Researcher: The target is a DUF2948 domain-containing protein from Alphaproteobacteria, or possibly one domain of it.

Its sequence is: MKNFHHVEQIFTEKKMKNPEKNWKPLKLKAVDDRDLSIFSDCIYQSIFVSSEVHFNKEKKSFSLALERFTWELAEGKDYNLRQVLSILTVNGVKKIDAKNIFFNNLIYNVLSISNVDDNILILLNDKNIINLEVYEWSCFLEDLDKPKWPAVTPSHLRND

The starting minibinder, 64 residues long, is: MKEQIIKKLEELIKEMEKLNADPEIVKVFKEVAEDYKKNIDKYSIRELLRMVRKVQFLISEALQ

Modelled complex:
Amino acid sequence: MKNFHHVEQIFTEKKMKNPEKNWKPLKLKAVDDRDLSIFSDCIYQSIFVSSEVHFNKEKKSFSLALERFTWELAEGKDYNLRQVLSILTVNGVKKIDAKNIFFNNLIYNVLSISNVDDNILILLNDKNIINLEVYEWSCFLEDLDKPKWPAVTPSHLRND
Amino acid sequence: MKEQIIKKLEELIKEMEKLNADPEIVKVFKEVAEDYKKNIDKYSIRELLRMVRKVQFLISEALQ
Repeated sequence: MKNFHHVEQIFTEKKMKNPEKNWKPLKLKAVDDRDLSIFSDCIYQSIFVSSEVHFNKEKKSFSLALERFTWELAEGKDYNLRQVLSILTVNGVKKIDAKNIFFNNLIYNVLSISNVDDNILILLNDKNIINLEVYEWSCFLEDLDKPKWPAVTPSHLRND
Repeated sequence: MKEQIIKKLEELIKEMEKLNADPEIVKVFKEVAEDYKKNIDKYSIRELLRMVRKVQFLISEALQ
């Protein structure tokens, strides 16, 4: 079996020696469309699995754990983007409509989040939508972990 | 669940081939997918999702 050294060379972290020292985790609150537009940029092209979509009917709270790109660390069109585990929370949710999210599809990418009238719309790949019917809503975006390089090296190289 | 994420990765590798990606790069990704399948207990769902996201990004850039 061939060594995975080529994988390391292709996906090796470039020019970022200690991102954790300069990392400032997001902890953002959105209460209007302008704030939410910033959230939309932060979570653009994030990935999640359907089992990470949660709605607490009693607390009227929607939550979604996702791997977002660290766009705020990008410099131009840099392919060195890290990914970080984050949680998106929406409060003031009366009702969720997530057609087909809970059936057979497992993996989704986020395209945007926006507010239209009494709804917050999370647009996903392949024309899928999570629709949150809201009143007096607020939204939070919080990073839960440190940024990670996405390439997974063989275990003997990873533990060096 | 991990098996399904790895299957998604394999689908994306086929897409790279259709886009005429460098055969050496395609070979590297196929070896990565085989490593994930062989050593599935060594990788978290998060690590697998991050790789899928990375490959999706590479494909998206190639289409631009």

What is the site like?

Modeller: It spans target strands bearing I47, V49, E67, F69 and Q83, a helix bearing F4, V7 and F11, and a loop from K148 to V152. The structures and the direction of every binding change are computed predictions, with no measurement to confirm them.

Researcher: The first variant is F to Y at position 57, in the binder's third helix, where the ring lies against target Y79. What happens?

Modeller: It is predicted to destabilize the complex. The variant has no reliable pose, so contacts cannot explain why. The starting sequence remains the working design.

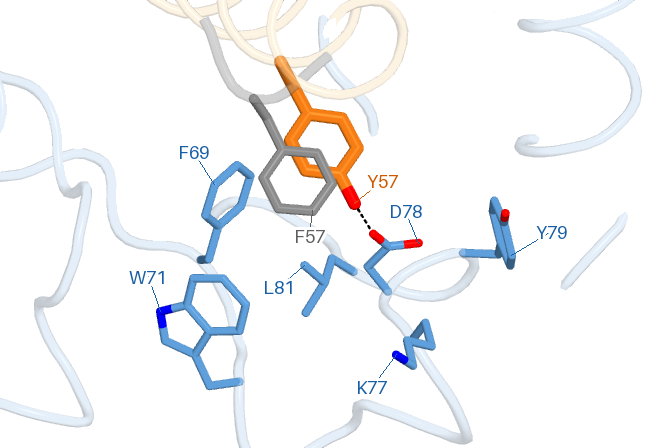
F to Y at position 57 near target F69, W71, D78 and Y79, with the old side chain gray, the new one orange and target residues blue. The close-ups each come from a single predicted structure, whose polar contacts are dashed; the description keeps to bonds found in a majority of the models.

Researcher: What about R to G at position 53, in the same helix? The arginine hydrogen-bonds to target Q45 and contacts I47, F69 and Q83.

Modeller: That is expected to help, and it enters the working design. Glycine only grazes the target, and binder Q56 loses its hydrogen bond to target N109. However, binder L49, K54 and F57 gain contacts with target F48, F69 and Q45, respectively. Removing a bulky side chain may let the helix settle closer.

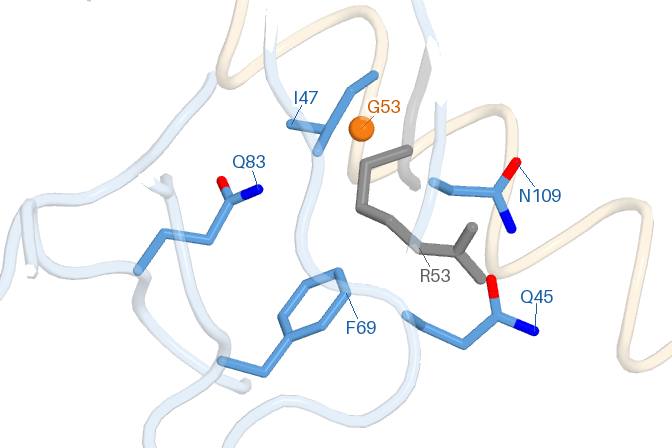
R to G at position 53, with target Q45, I47, F69 and Q83.

Researcher: Next come K to F at position 54 and F to Y at position 57. The lysine touches target I10, F69 and P150 and hydrogen-bonds to the L81 backbone. F57 now meets target Q45, F69, W71 and Y79.

Modeller: The pair is predicted to stabilize the complex, and both are kept. F54 rests against target I10 and P150, while Y57 sits among F69, W71 and L81 and hydrogen-bonds to D78. Rings plausibly suit these nonpolar surroundings. Tyrosine fared differently in the starting design, so context seems to matter, but neither mutation can take sole credit.

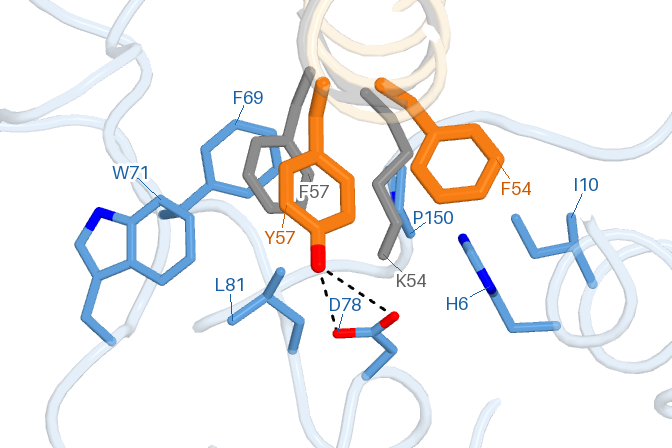
K to F at position 54 and F to Y at position 57, with target I10, F69, W71, D78 and P150.

Researcher: In the first helix, binder K8 leans on target I107. How does K to L at position 8 fare?

Modeller: It is predicted to be strongly deleterious and is dropped. Leucine still touches target I107, and binder Q56 regains its bond to target N109, so the contacts leave this unexplained.

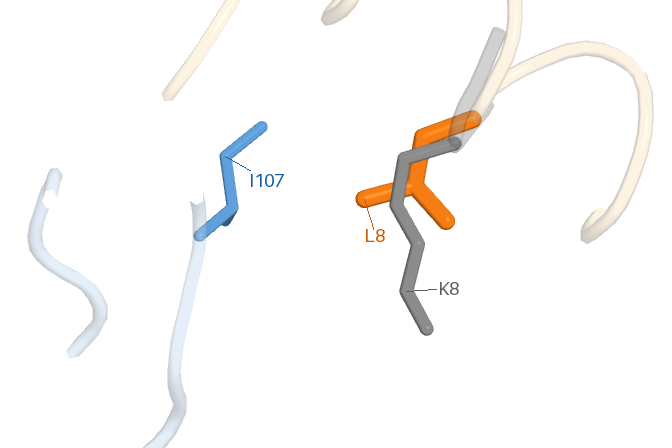
K to L at position 8, with target I107.

Researcher: Consider V to A at position 28, in the second helix, with R to L at position 50, in the third. The valine touches target F11. The arginine forms a salt bridge with target E67, contacts Q83 and K148, and makes a backbone hydrogen bond to Q83.

Modeller: Together they are expected to hurt badly, so neither stays. Alanine leaves target F11. Leucine preserves the backbone bond but loses the salt bridge and the K148 contact. Either mutation could be responsible.

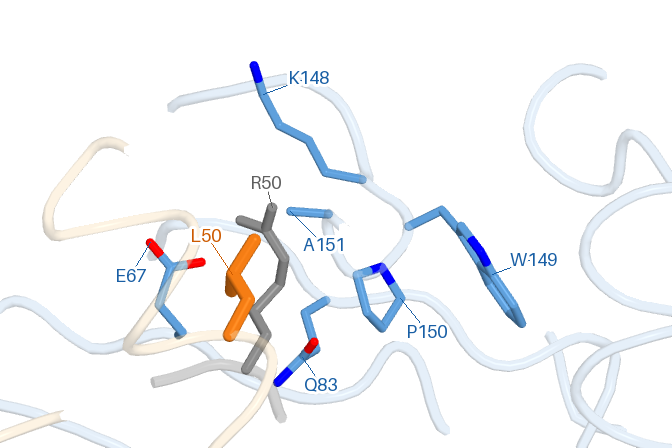
R to L at position 50, with target E67, Q83 and K148.

Researcher: And P to K at position 23 with R to K at position 50? The proline, in the second helix, has no lasting target contact, while the arginine pairs with target E67.

Modeller: The prediction is neutral, and the working design stands. Binder K23 also stays off the target, and K50 reproduces the arginine's contacts, salt bridge included. Either long, positive side chain appears to serve.

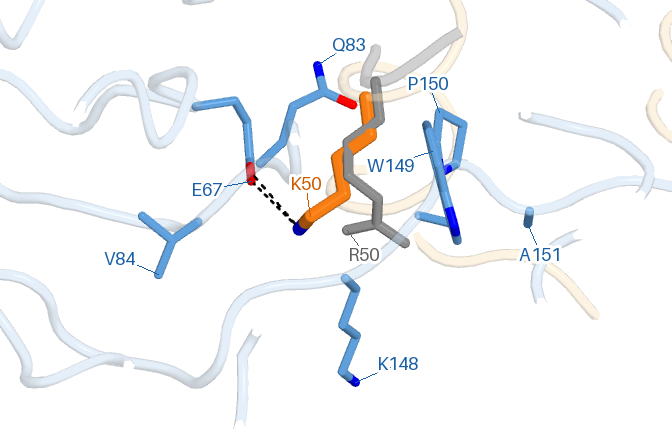
R to K at position 50, with target E67, Q83 and K148.

Researcher: What if that same salt-bridging arginine changes alone, R to M at position 50?

Modeller: This is predicted to destabilize the complex and is set aside. Methionine still reaches target E67, Q83 and K148, and adds P150, but cannot form the salt bridge. Binder R46 also trades its bridge to target E52 for one to D145. Length without charge seems insufficient at position 50.

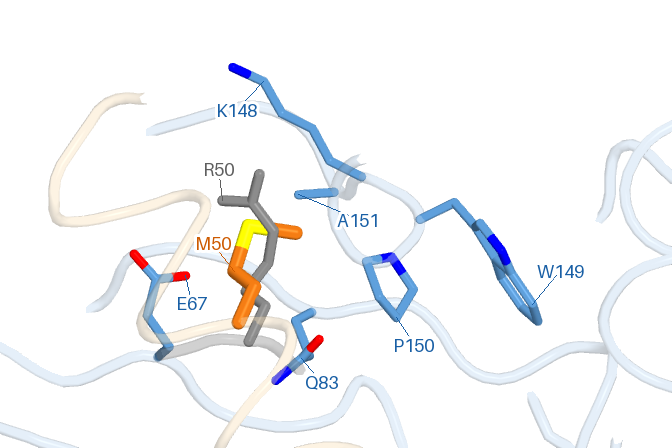
R to M at position 50, with target E67, Q83, K148 and P150.

Researcher: Also in the third helix, take R to Y at position 46 and L to M at position 49. The arginine forms salt bridges with target E52 and E67 and touches L85. The leucine contacts target I47 and V49.

Modeller: A large destabilization is predicted, and both are discarded. Methionine holds the leucine's contacts and adds target F48, whereas tyrosine retains only L85. Losing the glutamate partners is a likely cause, though the mutations are not separated.

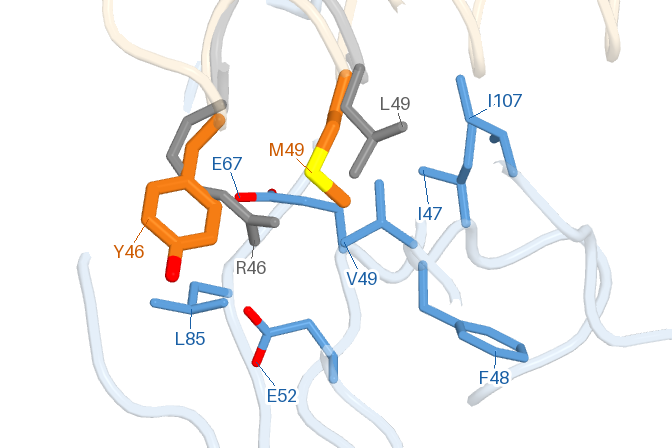
R to Y at position 46 and L to M at position 49, with target I47, V49, E52, E67 and L85.

Researcher: How about Q to L at position 4 and V to M at position 28? The glutamine, in the first helix, skims target N105 and I107, and the valine meets F11.

Modeller: They are predicted to be neutral and are not adopted. Leucine is just as peripheral, and methionine still meets target F11, so the interface hardly changes.

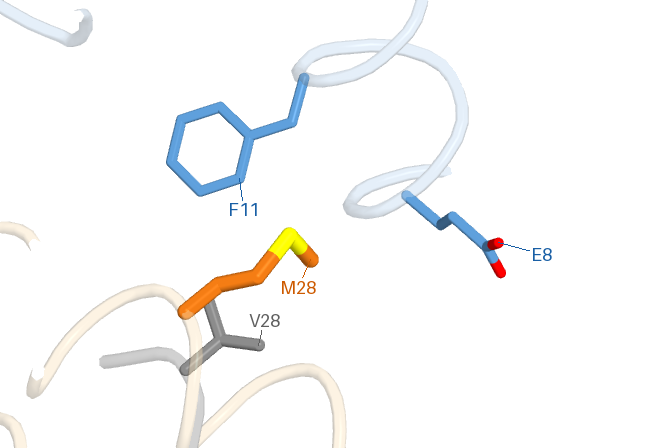
V to M at position 28, with target E8 and F11.

Researcher: Now Y to M at position 43 and R to S at position 50. The tyrosine, in the loop before the third helix, brushes target P154. The arginine bridges to target E67.

Modeller: This variant is expected to hurt a great deal and goes no further. Methionine finds no stable partner. Serine hydrogen-bonds to target E67 and keeps the backbone bond to Q83, but probably lacks the charge and reach to replace arginine. Both mutations may contribute.

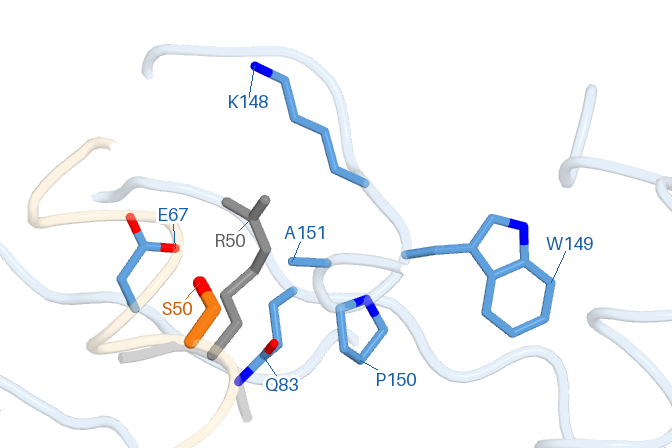
R to S at position 50, with target E67, Q83 and K148.

Researcher: What of M to R at position 1 with R to A at position 46? The terminal methionine lies against target N105, and the arginine engages E52, E67 and L85.

Modeller: The combination is predicted to be deleterious, leaving the working design unchanged. Binder R1 only skims target N105, and alanine scarcely reaches E67. The lost polar links at position 46 may matter, but both sites give up contact.

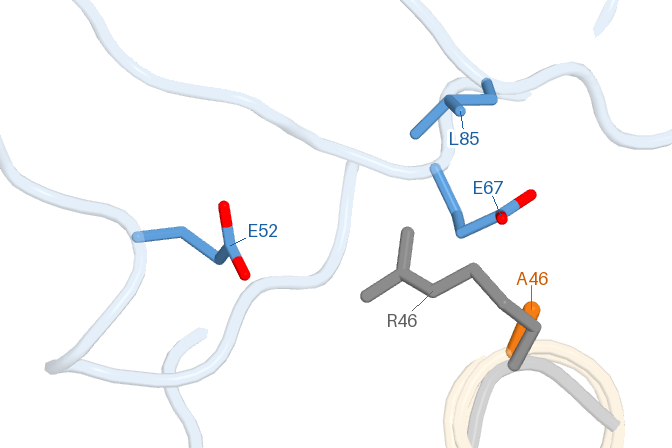
R to A at position 46, with target E52, E67 and L85.

Researcher: Then there is K to L at position 42 with E to K at position 61. The loop lysine has no regular partner, and the glutamate, late in the third helix, sits near target D78.

Modeller: These are predicted to be beneficial, and both carry forward. Leucine lightly touches target S155 and R158, while K61 forms a salt bridge with D78. Binder Q56 also bonds to target N109 again. Turning repulsion into attraction is the likeliest explanation, though it is not isolated.

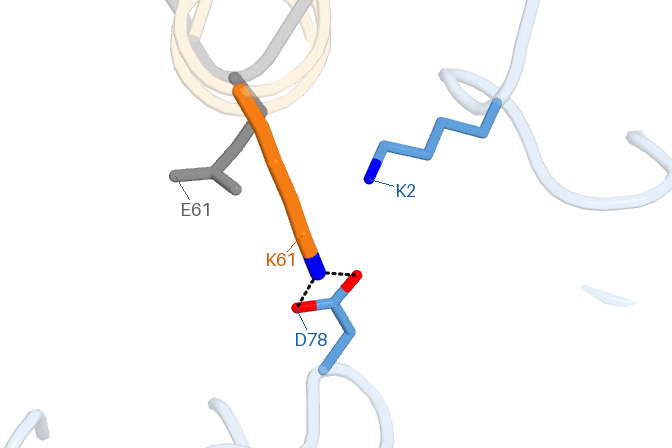
E to K at position 61, with target K2 and D78.

Researcher: Binder Y36, in the second helix, makes glancing contact with target V152. What does Y to D at position 36 do?

Modeller: It is expected to hurt and is not kept. Aspartate has no consistent partner, and binder M16 and A21 lose touch with target F4. The ring may help position the binder in a way a short acid cannot.

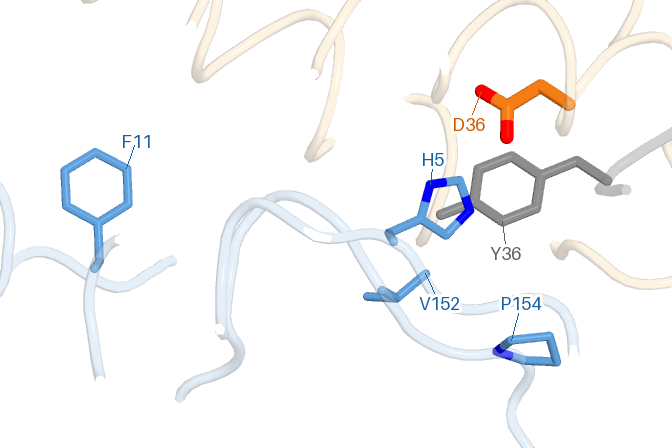
Y to D at position 36, with target F11, V152 and P154.

Researcher: What about R to H at position 46, where the arginine bridges to target E52 and E67 and contacts L85?

Modeller: Histidine is predicted to stabilize the complex and joins the working design. It hydrogen-bonds to both glutamates and still touches target L85, while binder Y43 gains contact with target A151. A compact side chain that keeps these polar partners may fit better, with no salt bridge required.

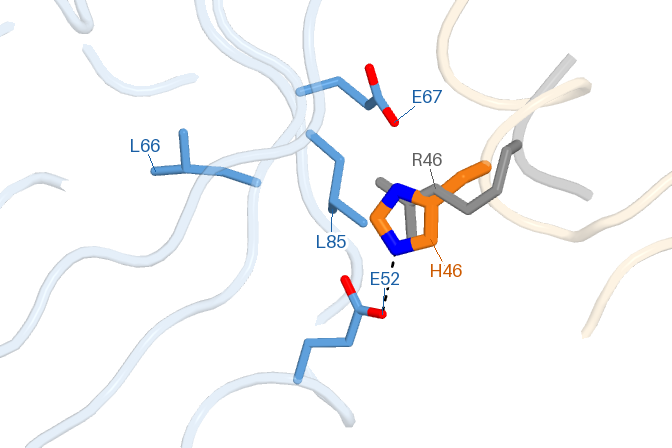
R to H at position 46, with target E52, E67 and L85.

Researcher: Suppose we combine H to N at position 46 and R to E at position 50. Both existing residues engage target E67, with the histidine also bonding to E52 and the arginine to Q83.

Modeller: The predicted effect is severely deleterious, so both are rejected. The pose shifts, leaving asparagine bonded to the target K127 backbone and glutamate just brushing L123. An acid facing target E67 would be repelled, which may drive the move, though asparagine could share the blame.

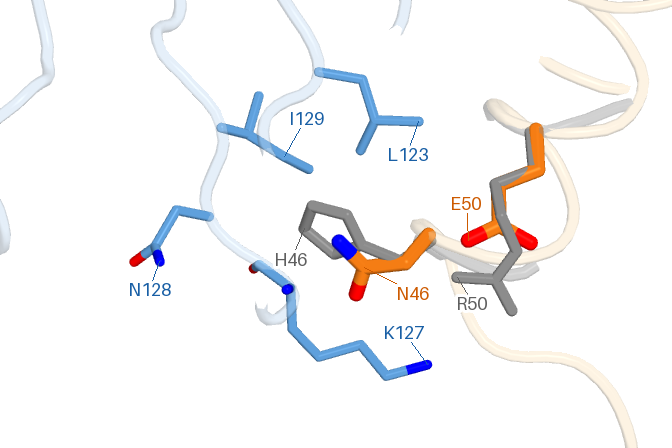
H to N at position 46 and R to E at position 50, with the old binder laid onto the new pose near target L123 and K127.

Researcher: Binder Y57 contacts target F69, W71 and L81 and hydrogen-bonds to D78. How does Y to V at position 57 compare?

Modeller: It is predicted to destabilize the complex, so tyrosine stays. Valine touches target Q45 and F69 but loses W71, L81 and D78. In this design, the ring's reach and hydroxyl both appear useful.

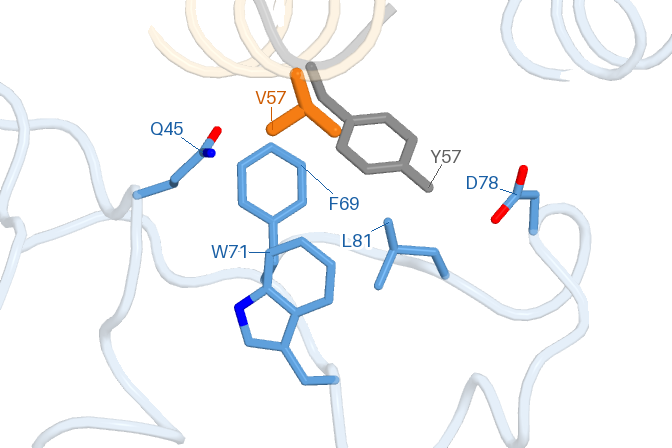
Y to V at position 57, with target Q45, F69, W71, D78 and L81.

Researcher: And M to Y at position 16 with N to G at position 20? The methionine, in the first helix, meets target F4. The asparagine, in the following loop, grazes target M1.

Modeller: No real change is predicted, and neither is taken up. Tyrosine still meets target F4 and glycine remains marginal, suggesting that this edge tolerates some variety.

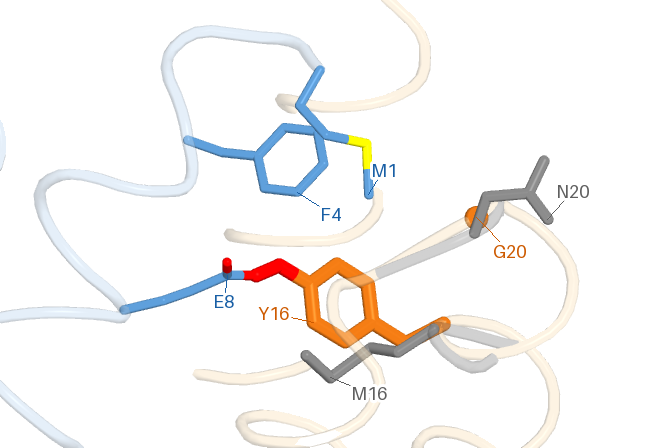
M to Y at position 16 and N to G at position 20, with target M1 and F4.

Researcher: Binder Y43 now rests on target A151. What follows from Y to E at position 43?

Modeller: That is expected to hurt, and the tyrosine is retained. Glutamate makes no lasting contact, and binder D35 loses target P154. This nonpolar stretch of target loop probably suits a ring better than a charge.

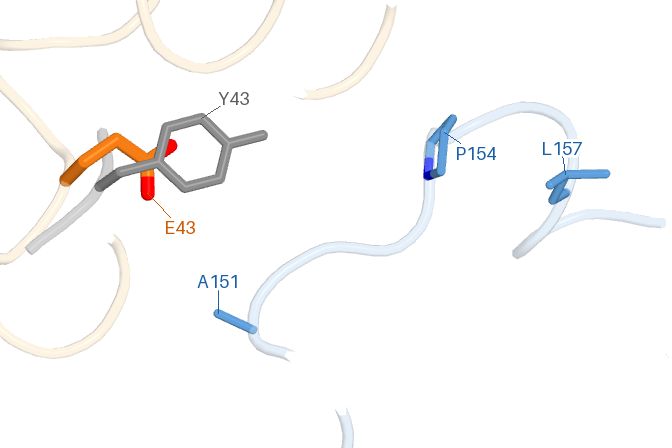
Y to E at position 43, with target A151, P154 and L157.

Researcher: What about F to N at position 54? The ring now nestles among target F11, W149 and P150.

Modeller: It is predicted to destabilize the complex greatly, so phenylalanine remains. Asparagine keeps only target P150, and binder Y36 and Y43 both lose their links to target A151. A small polar group likely leaves this hydrophobic pocket poorly filled.

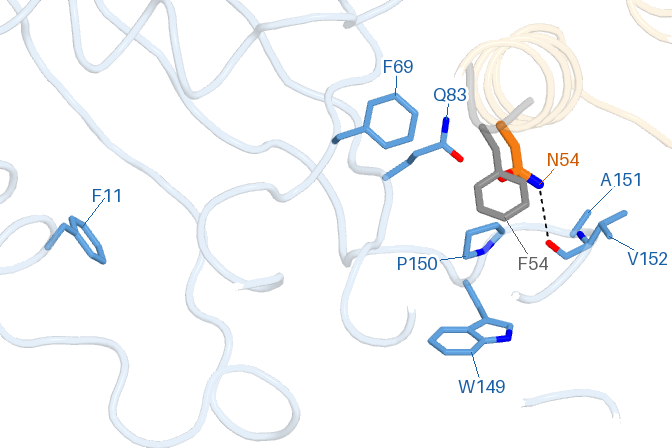
F to N at position 54, with target F11, W149 and P150.

Researcher: Which design comes out best overall?

Modeller: The one carrying K to L at position 42, R to H at 46, R to G at 53, K to F at 54, F to Y at 57 and E to K at 61. It is predicted to form a far more stable complex than the start, with a confidently modelled interface.

Its sequence is: MKEQIIKKLEELIKEMEKLNADPEIVKVFKEVAEDYKKNIDLYSIHELLRMVGFVQYLISKALQ

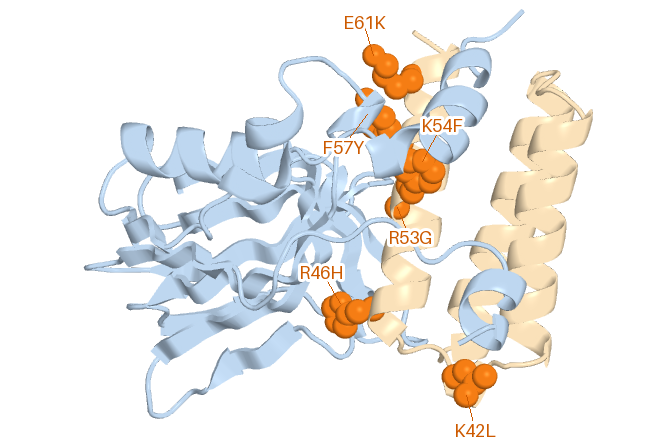
The whole final complex, with the target pale blue, the binder pale orange and side chains that differ from the start as orange spheres.

Researcher: So what does this target want from a binder?

Modeller: The predictions favor an interface centered on the binder's third helix. Position 46 does best with histidine, bonding to target E52 and E67, and position 50 with arginine or lysine facing E67. Glycine is preferred to arginine at 53. With that in place, they favor phenylalanine at 54, against target F11, W149 and P150, and tyrosine at 57, reaching W71 and D78. Lysine at 61 suits target D78, although its evidence comes paired with leucine at 42.

Around this core, the predictions favor keeping binder K8, Y36 and Y43, along with nonpolar contacts to target F4, F11, I47 and V49. They argue against leucine at 8, acids at 36 or 43, losing the polar links at 46 or the positive charge at 50, and shrinking the rings at 54 and 57.